# Shaping a minibinder for a bacterial Roadblock/LAMTOR2 protein

Our target is a Roadblock/LAMTOR2 domain-containing protein from bacteria.

Target sequence: MLPEALLDRIFQLSPRVRYAAVRVGTQLWVRQREGIANASAAETDRFEELLVNPALLTLVTQRGAIDCGGARCLLVRYGQCFQFVRAWADGHVSVALDPAADVIGLAGQLDGLLEGMAS

Starting binder, 66 residues: MKITIEEAAELQDKANKSALEKNDVDLAYEVKDGKKYLRNIYKSGEVITFILDKDTGEVFKEVKQQ

Modelled complex:
Amino acid sequence: MLPEALLDRIFQLSPRVRYAAVRVGTQLWVRQREGIANASAAETDRFEELLVNPALLTLVTQRGAIDCGGARCLLVRYGQCFQFVRAWADGHVSVALDPAADVIGLAGQLDGLLEGMAS
Amino acid sequence: MKITIEEAAELQDKANKSALEKNDVDLAYEVKDGKKYLRNIYKSGEVITFILDKDTGEVFKEVKQQ
Repeated sequence: MLPEALLDRIFQLSPRVRYAAVRVGTQLWVRQREGIANASAAETDRFEELLVNPALLTLVTQRGAIDCGGARCLLVRYGQCFQFVRAWADGHVSVALDPAADVIGLAGQLDGLLEGMAS
Repeated sequence: MKITIEEAAELQDKANKSALEKNDVDLAYEVKDGKKYLRNIYKSGEVITFILDKDTGEVFKEVKQQ
């Protein structure tokens, strides 16, 4: 699936999706919902998605490999949002969700979407 | 030393692969004085740090030996 098409599908899951990023190799596709308060700067987004989030996934993967059966995703509650991060293809997908979202349900939908599109 | 974000991402991917295959790299993240630091700390004692200057958008690589 093309990264832009994947972003379309992610935003279609819920109006509570505030931001999504798809990384493939060193290329990054980013989309933000219009009118979002406290929108992040593009340079910060690139650093977080290309360096920080892959490193965080690596840490969770290492810990999961010990005795947890590996890692599936990260779901983190920050002060302003929930963030979902999961490996996909040769990169990852990152999604910021409004705190009012049905976050557990959306995480399941994202997980299913990304598994269904893996090949 | 100044580098591109794409070069830093490629180097970070190598560090992540080494961590997964050899369990030989620890990670540390710090935000201080308008900069973000991502440190890769190898069991060899080598520390490779990627730094974002939030004011300029520039990315740097720093290599130290502990």

The site is mostly helical, running from the target's E43 to Q62, with R23 on a strand and T26 in a loop alongside. The binder faces it with one helix and three strands. Every structure and binding outcome here comes from computation rather than experiment. Each round puts mutations into the best binder so far, which we call the template.

## Round 1

Is the N23E/L52V variant predicted to bind more weakly than the template, or more strongly? Probably neither; the predictions are roughly equal. The binder's loop residue 23 gives up its hydrogen bond to the target's Q62, while valine on the third strand still meets the target's F47. That hydrogen bond appears dispensable here. The template stays.

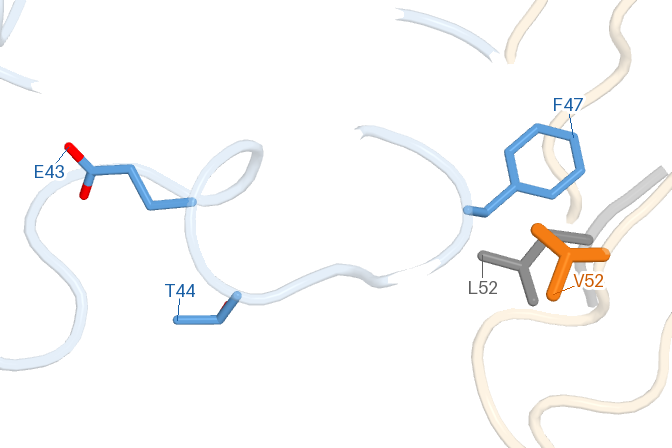
L52V beside target E43, T44 and F47, with the old side chain gray, the new one orange and target residues blue. Each close-up shows one of several predicted models, with close polar atoms joined by dashes; the description keeps to bonds found in a majority of the models.

## Round 2

What is the likely effect of A9Q/E10P/L20Y? Likely no real change, so the template stands. Along the binder's helix, Q9 reaches the target's T26 and L50, proline lets go of T26, and Y20 adds Q62 to leucine's contacts with T58 and T61. The binder's D13 loses its salt bridge to target R23, so gains and losses may cancel.

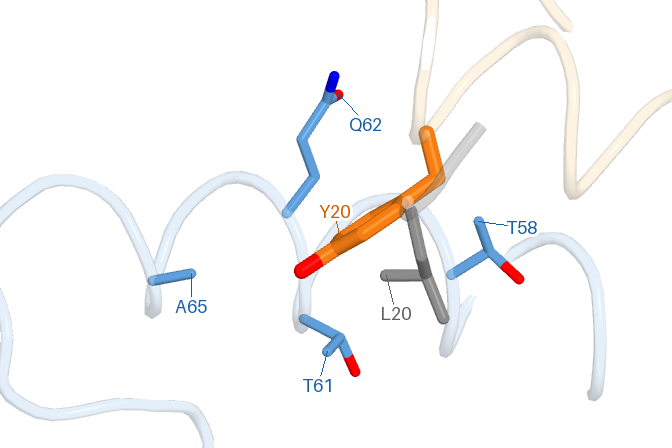
L20Y with target T58, T61, Q62 and A65.

## Round 3

Should we expect E6H/A8F to leave binding intact, or change it? Change it, much for the worse, by prediction. In the template's helix, E6 pairs with the target's R46 and A8 lies against its L51. The variant cannot be placed reliably, but losing a charge pair and crowding a snug spot are both plausible causes. We drop it.

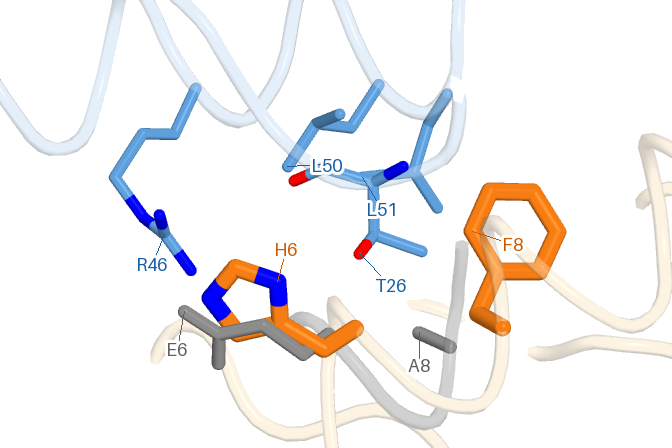
E6H and A8F with target T26, R46, L50 and L51.

## Round 4

Should E10L/N16K be considered a gain-of-binding variant? No, it is predicted to lose binding and is set aside. The original helix residues, E10 and N16, touch the target's T26 and T58 respectively. With no trustworthy model of the new complex, we cannot tell what their replacements do or which is responsible.

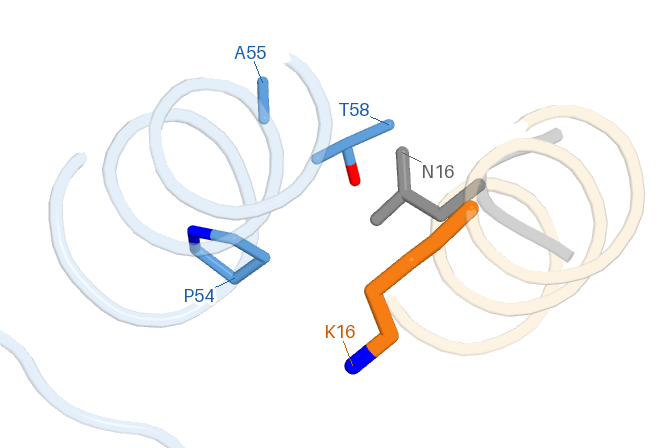
N16K near target P54, A55 and T58.

## Round 5

If you tried I5V/Y29F, what would you anticipate? Essentially no change in computed binding, and none in the template. The shorter V5 keeps the target's L50 and exchanges F47 and L51 for R46. On the first strand, F29 lacks the hydroxyl that bonded to target E48, but contacts A55, L56 and L59 as well as V52. Added nonpolar contact may offset the losses.

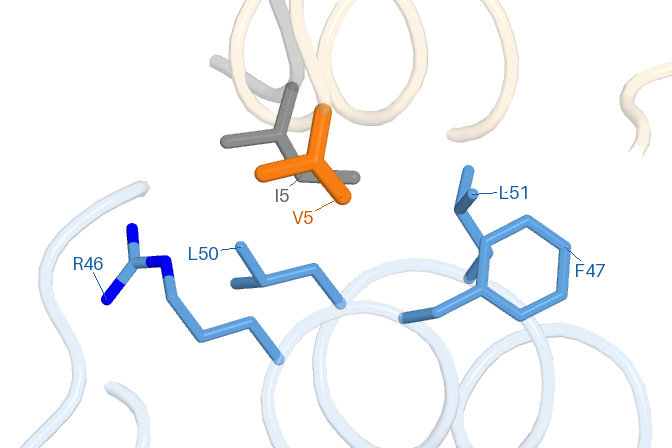
I5V among target R46, F47, L50 and L51.

## Round 6

Would A19V/K36R be expected to bind more weakly, or more strongly? Much more strongly, by prediction, and it becomes the template. Near the end of the helix, V19 keeps the backbone hydrogen bond to the target's Q62 and adds contact with T58. On the second strand, R36 preserves lysine's contact with target F47 and salt bridge to E48. Valine may fill space better, and arginine's flat, charged tip may suit an aromatic ring beside an acid, but we cannot divide the credit.

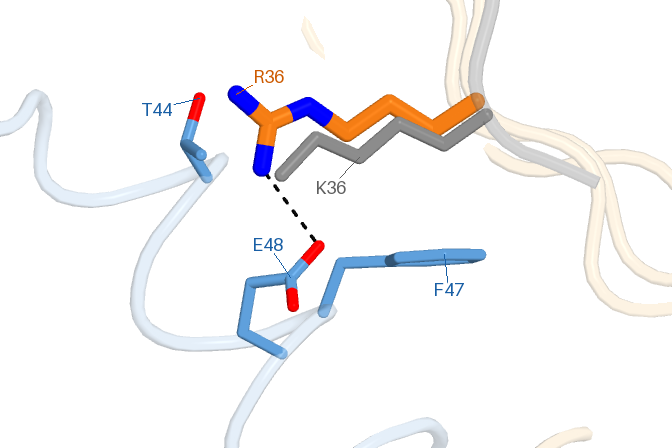
K36R beside target T44, F47 and E48.

## Round 7

What is the likely effect of E10Q/L20M? A predicted loss in binding, so neither is kept. Q10 still touches the target's T26, and M20 meets T58, T61 and Q62 as leucine does. The binder's L27 does slip away from target L59, but the contacts otherwise offer little explanation.

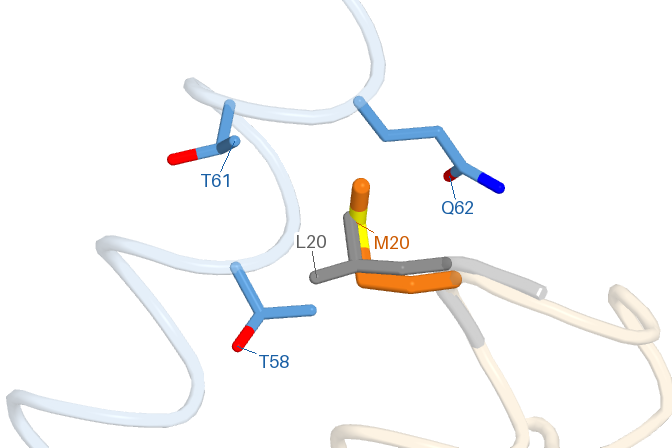
L20M against target T58, T61 and Q62.

## Round 8

Should we expect I5A/L52I to leave binding intact? No, the prediction is a change for the worse, and the template holds. Alanine touches only the target's R46, abandoning F47, L50 and L51, and the binder's R36 also loses F47. I52 keeps F47 and adds E43 and T44, apparently too little to make up for uncovering that hydrophobic patch.

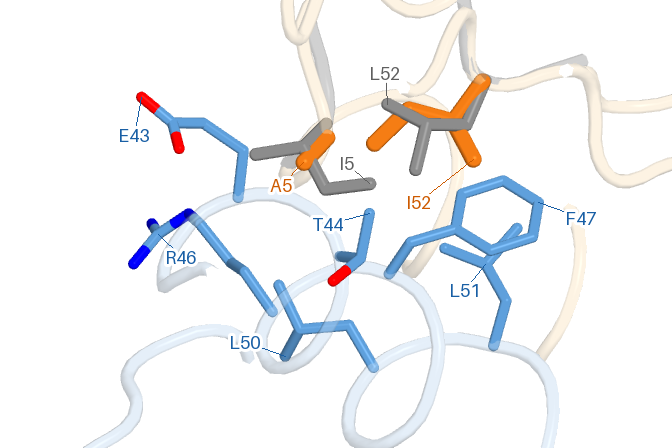
I5A and L52I with target E43, T44, R46, F47, L50 and L51.

## Round 9

Is I5E/Q12E/N16T a gain-of-binding variant? No, it is predicted to lose heavily, and we discard it. In the template, I5 covers the target's F47, L50 and L51, Q12 meets L51, and N16 meets T58. The variant's placement is uncertain, though two new negative charges facing nonpolar surface could well be costly, since burial strips them of water.

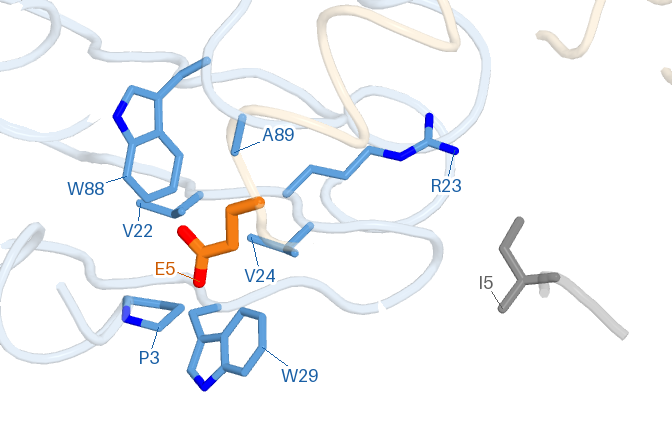
I5E, with the variant laid onto the template's pose, shown with target P3, V22, R23, V24, W29, W88 and A89.

## Round 10

If you tried N16L/L52V, what would you anticipate? A decline in predicted binding, leaving the template in place. L16 extends from the target's T58 to P54 and A55, and V52 retains F47. However, the binder's E6 and E10 lose target T26, and its L27 loses A55. L52V was part of a neutral pair earlier, so suspicion leans toward leucine shifting the helix.

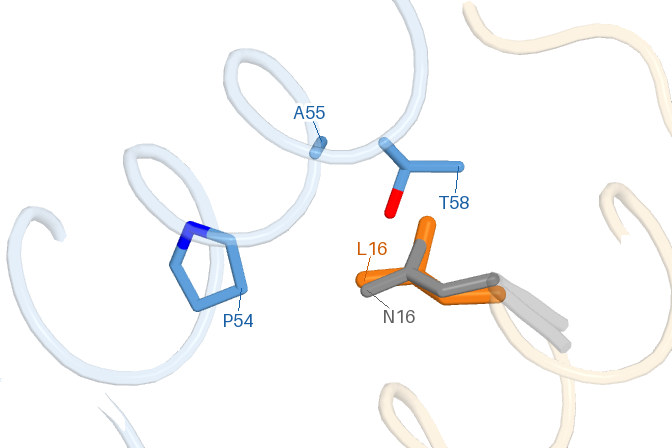
N16L against target P54, A55 and T58.

## Round 11

Is A8L/L52T predicted to bind more weakly, or more strongly? Far more weakly, in the model, so it goes no further. No dependable arrangement of the complex emerges. Leucine adds bulk where alanine fits against the target's L51, and threonine brings a hydroxyl to where L52 meets the ring of target F47. Either could be the trouble.

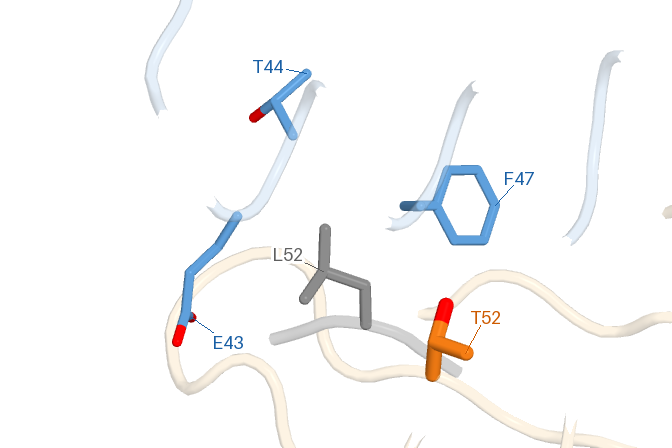
L52T near target E43, T44 and F47.

## Round 12

What is the likely effect of Q12A/K54D? A predicted gain in binding, and both enter the template. A12 only grazes the target's L51, which glutamine rested against, while loop residue 54 remains at the fringe of target T44. The binder's E10 loosens from target T26. These contacts do not explain the gain, though alanine may help by favoring a helix and removing a polar group beside L51.

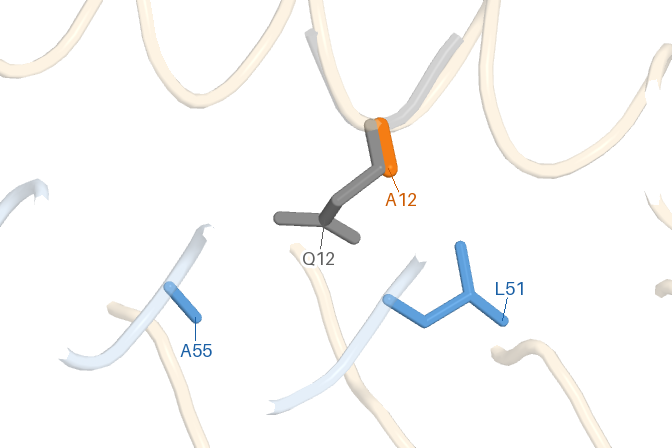
Q12A near target L51 and A55.

## Round 13

Should we expect R36K/L52K to leave binding intact, or change it? Change it, sharply for the worse, in the model; we keep neither. K36 still bridges to the target's E48, and K52 hydrogen-bonds to T44 while touching E43 and F47. Yet the binder's D13 loses its salt bridge to target R23, and its E6 leaves T26. A charge replacing leucine beside F47 may be costly, as may giving up arginine.

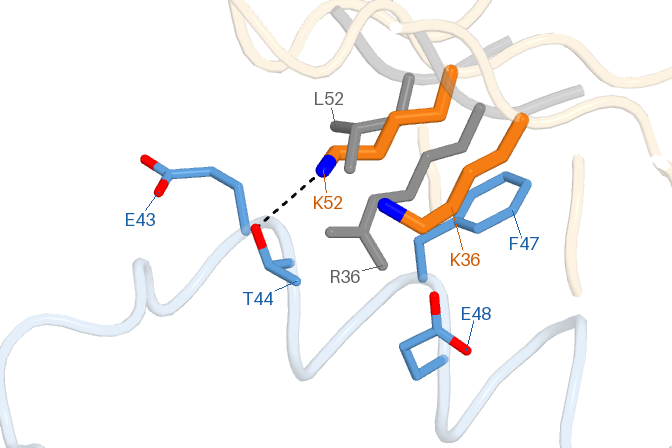
L52K and R36K with target E43, T44, F47 and E48.

## Round 14

Should D26A/R36E/L38F count as a gain-of-binding variant? No, computed binding falls steeply, and the template stays. The variant has no convincing docked position. On the template's strands, D26 has no lasting target contact, R36 pairs with the target's E48, and L38 lies against its F47 and L51. E36 would turn attraction into repulsion, and F38 may add crowding.

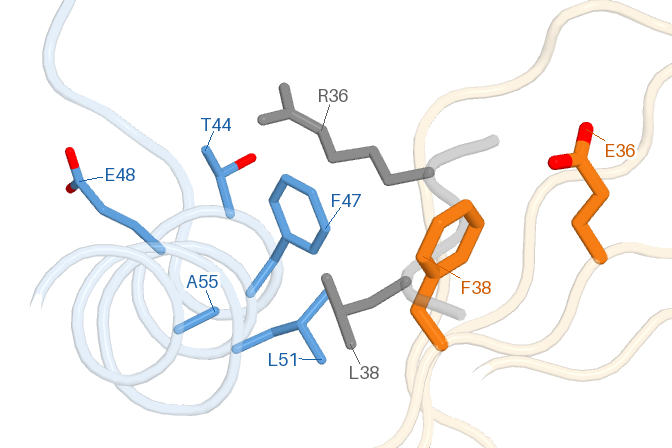
L38F and R36E with target T44, F47, E48, L51 and A55.

## Round 15

If you tried E6N/N16F, what would you anticipate? A large predicted decline, so both are dropped. N6 makes a hydrogen bond to the target's R46 in place of a salt bridge, and loses T26. F16 spreads from target T58 across P54 and A55. The missing charge may matter, and extra contact at position 16 again comes without an overall benefit.

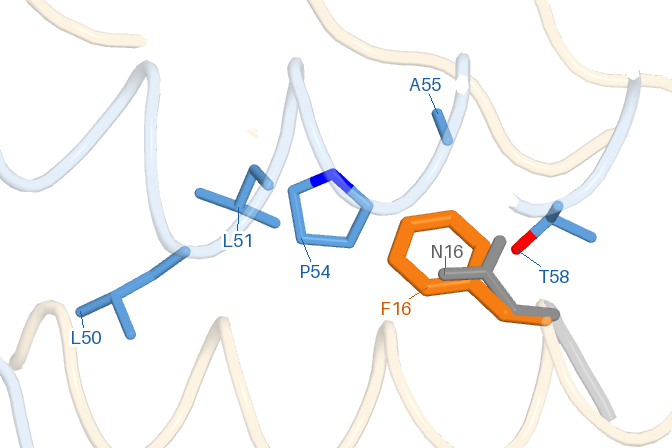
N16F with target L50, L51, P54, A55 and T58.

## Round 16

Would N16H/I51W be expected to bind more weakly, or more strongly? More weakly, the prediction says, and the template is unchanged. H16 also reaches the target's P54 and A55 besides T58, while third-strand W51, like isoleucine, hardly meets F47. The binder's Y29 loses its hydrogen bond to target E48, and its F50 loses F47, suggesting that the larger side chains disturb the fit.

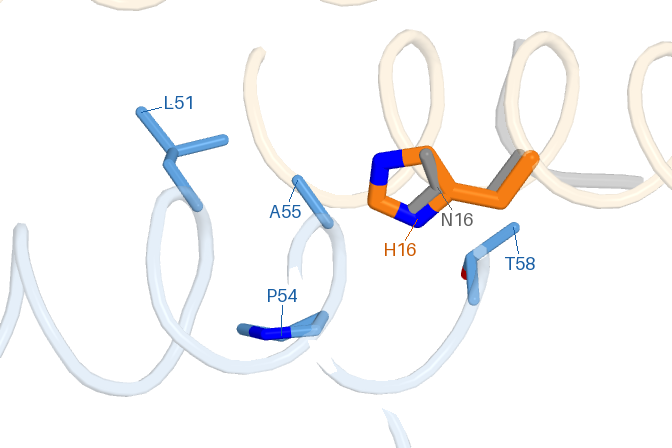
N16H with target L51, P54, A55 and T58.

## Round 17

What is the likely effect of E10L/Y29V/D54Q? A gain in computed binding, and all three are carried forward. L10 settles against the target's T26, which glutamate only brushed. V29 gives up the hydrogen bond to target E48 and most contact with V52, while Q54 stays peripheral. The binder's R36 gains target T44, perhaps because the smaller neighbor lets it resettle. No single mutation can claim the gain, but E10L's presence here hints that N16K caused the loss in round 4.

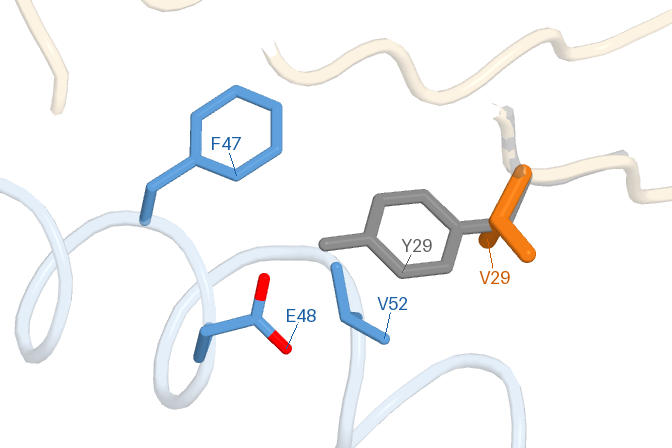
Y29V near target F47, E48 and V52.

## What this target wants

The round 17 design is the best overall, with a confidently modelled interface and far better predicted binding than the start. It carries E10L/Q12A/A19V/Y29V/K36R/K54Q.

Final sequence: MKITIEEAALLADKANKSVLEKNDVDLAVEVKDGKRYLRNIYKSGEVITFILDQDTGEVFKEVKQQ

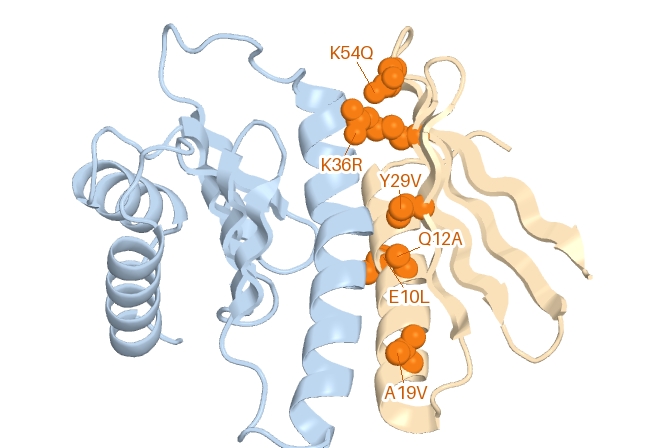
The final complex, with the target pale blue, the binder pale orange and side chains that differ from the start as orange spheres.

Because mutations always come in groups, preferences at single positions are inferences. The predictions favor nonpolar cover for the target's F47, L50 and L51, supplied by the binder's I5, A8, L38, F50 and L52. Valine appears tolerable at 5 and, less clearly, at 52. Variants with alanine or glutamate at 5, polar residues at 52, or bulk at 8 all fare worse.

Around that core, the predictions favor complementary charges: binder E6 with target R46, D13 with R23, and R36 with E48. Neutralizing position 6 or reversing the charge at 36 accompanies large predicted losses.

Farther along the site, the favored design sets binder V19 and L20 against the target's T58 to Q62 stretch, and L27 against A55 and L59. It also has leucine at 10 beside target T26, and small nonpolar residues at 12 and 29, so the hydrogen bond from 29 seems unnecessary. Asparagine is the safest choice at 16, where every replacement belongs to a variant predicted to be weaker, even those that touch more of the target.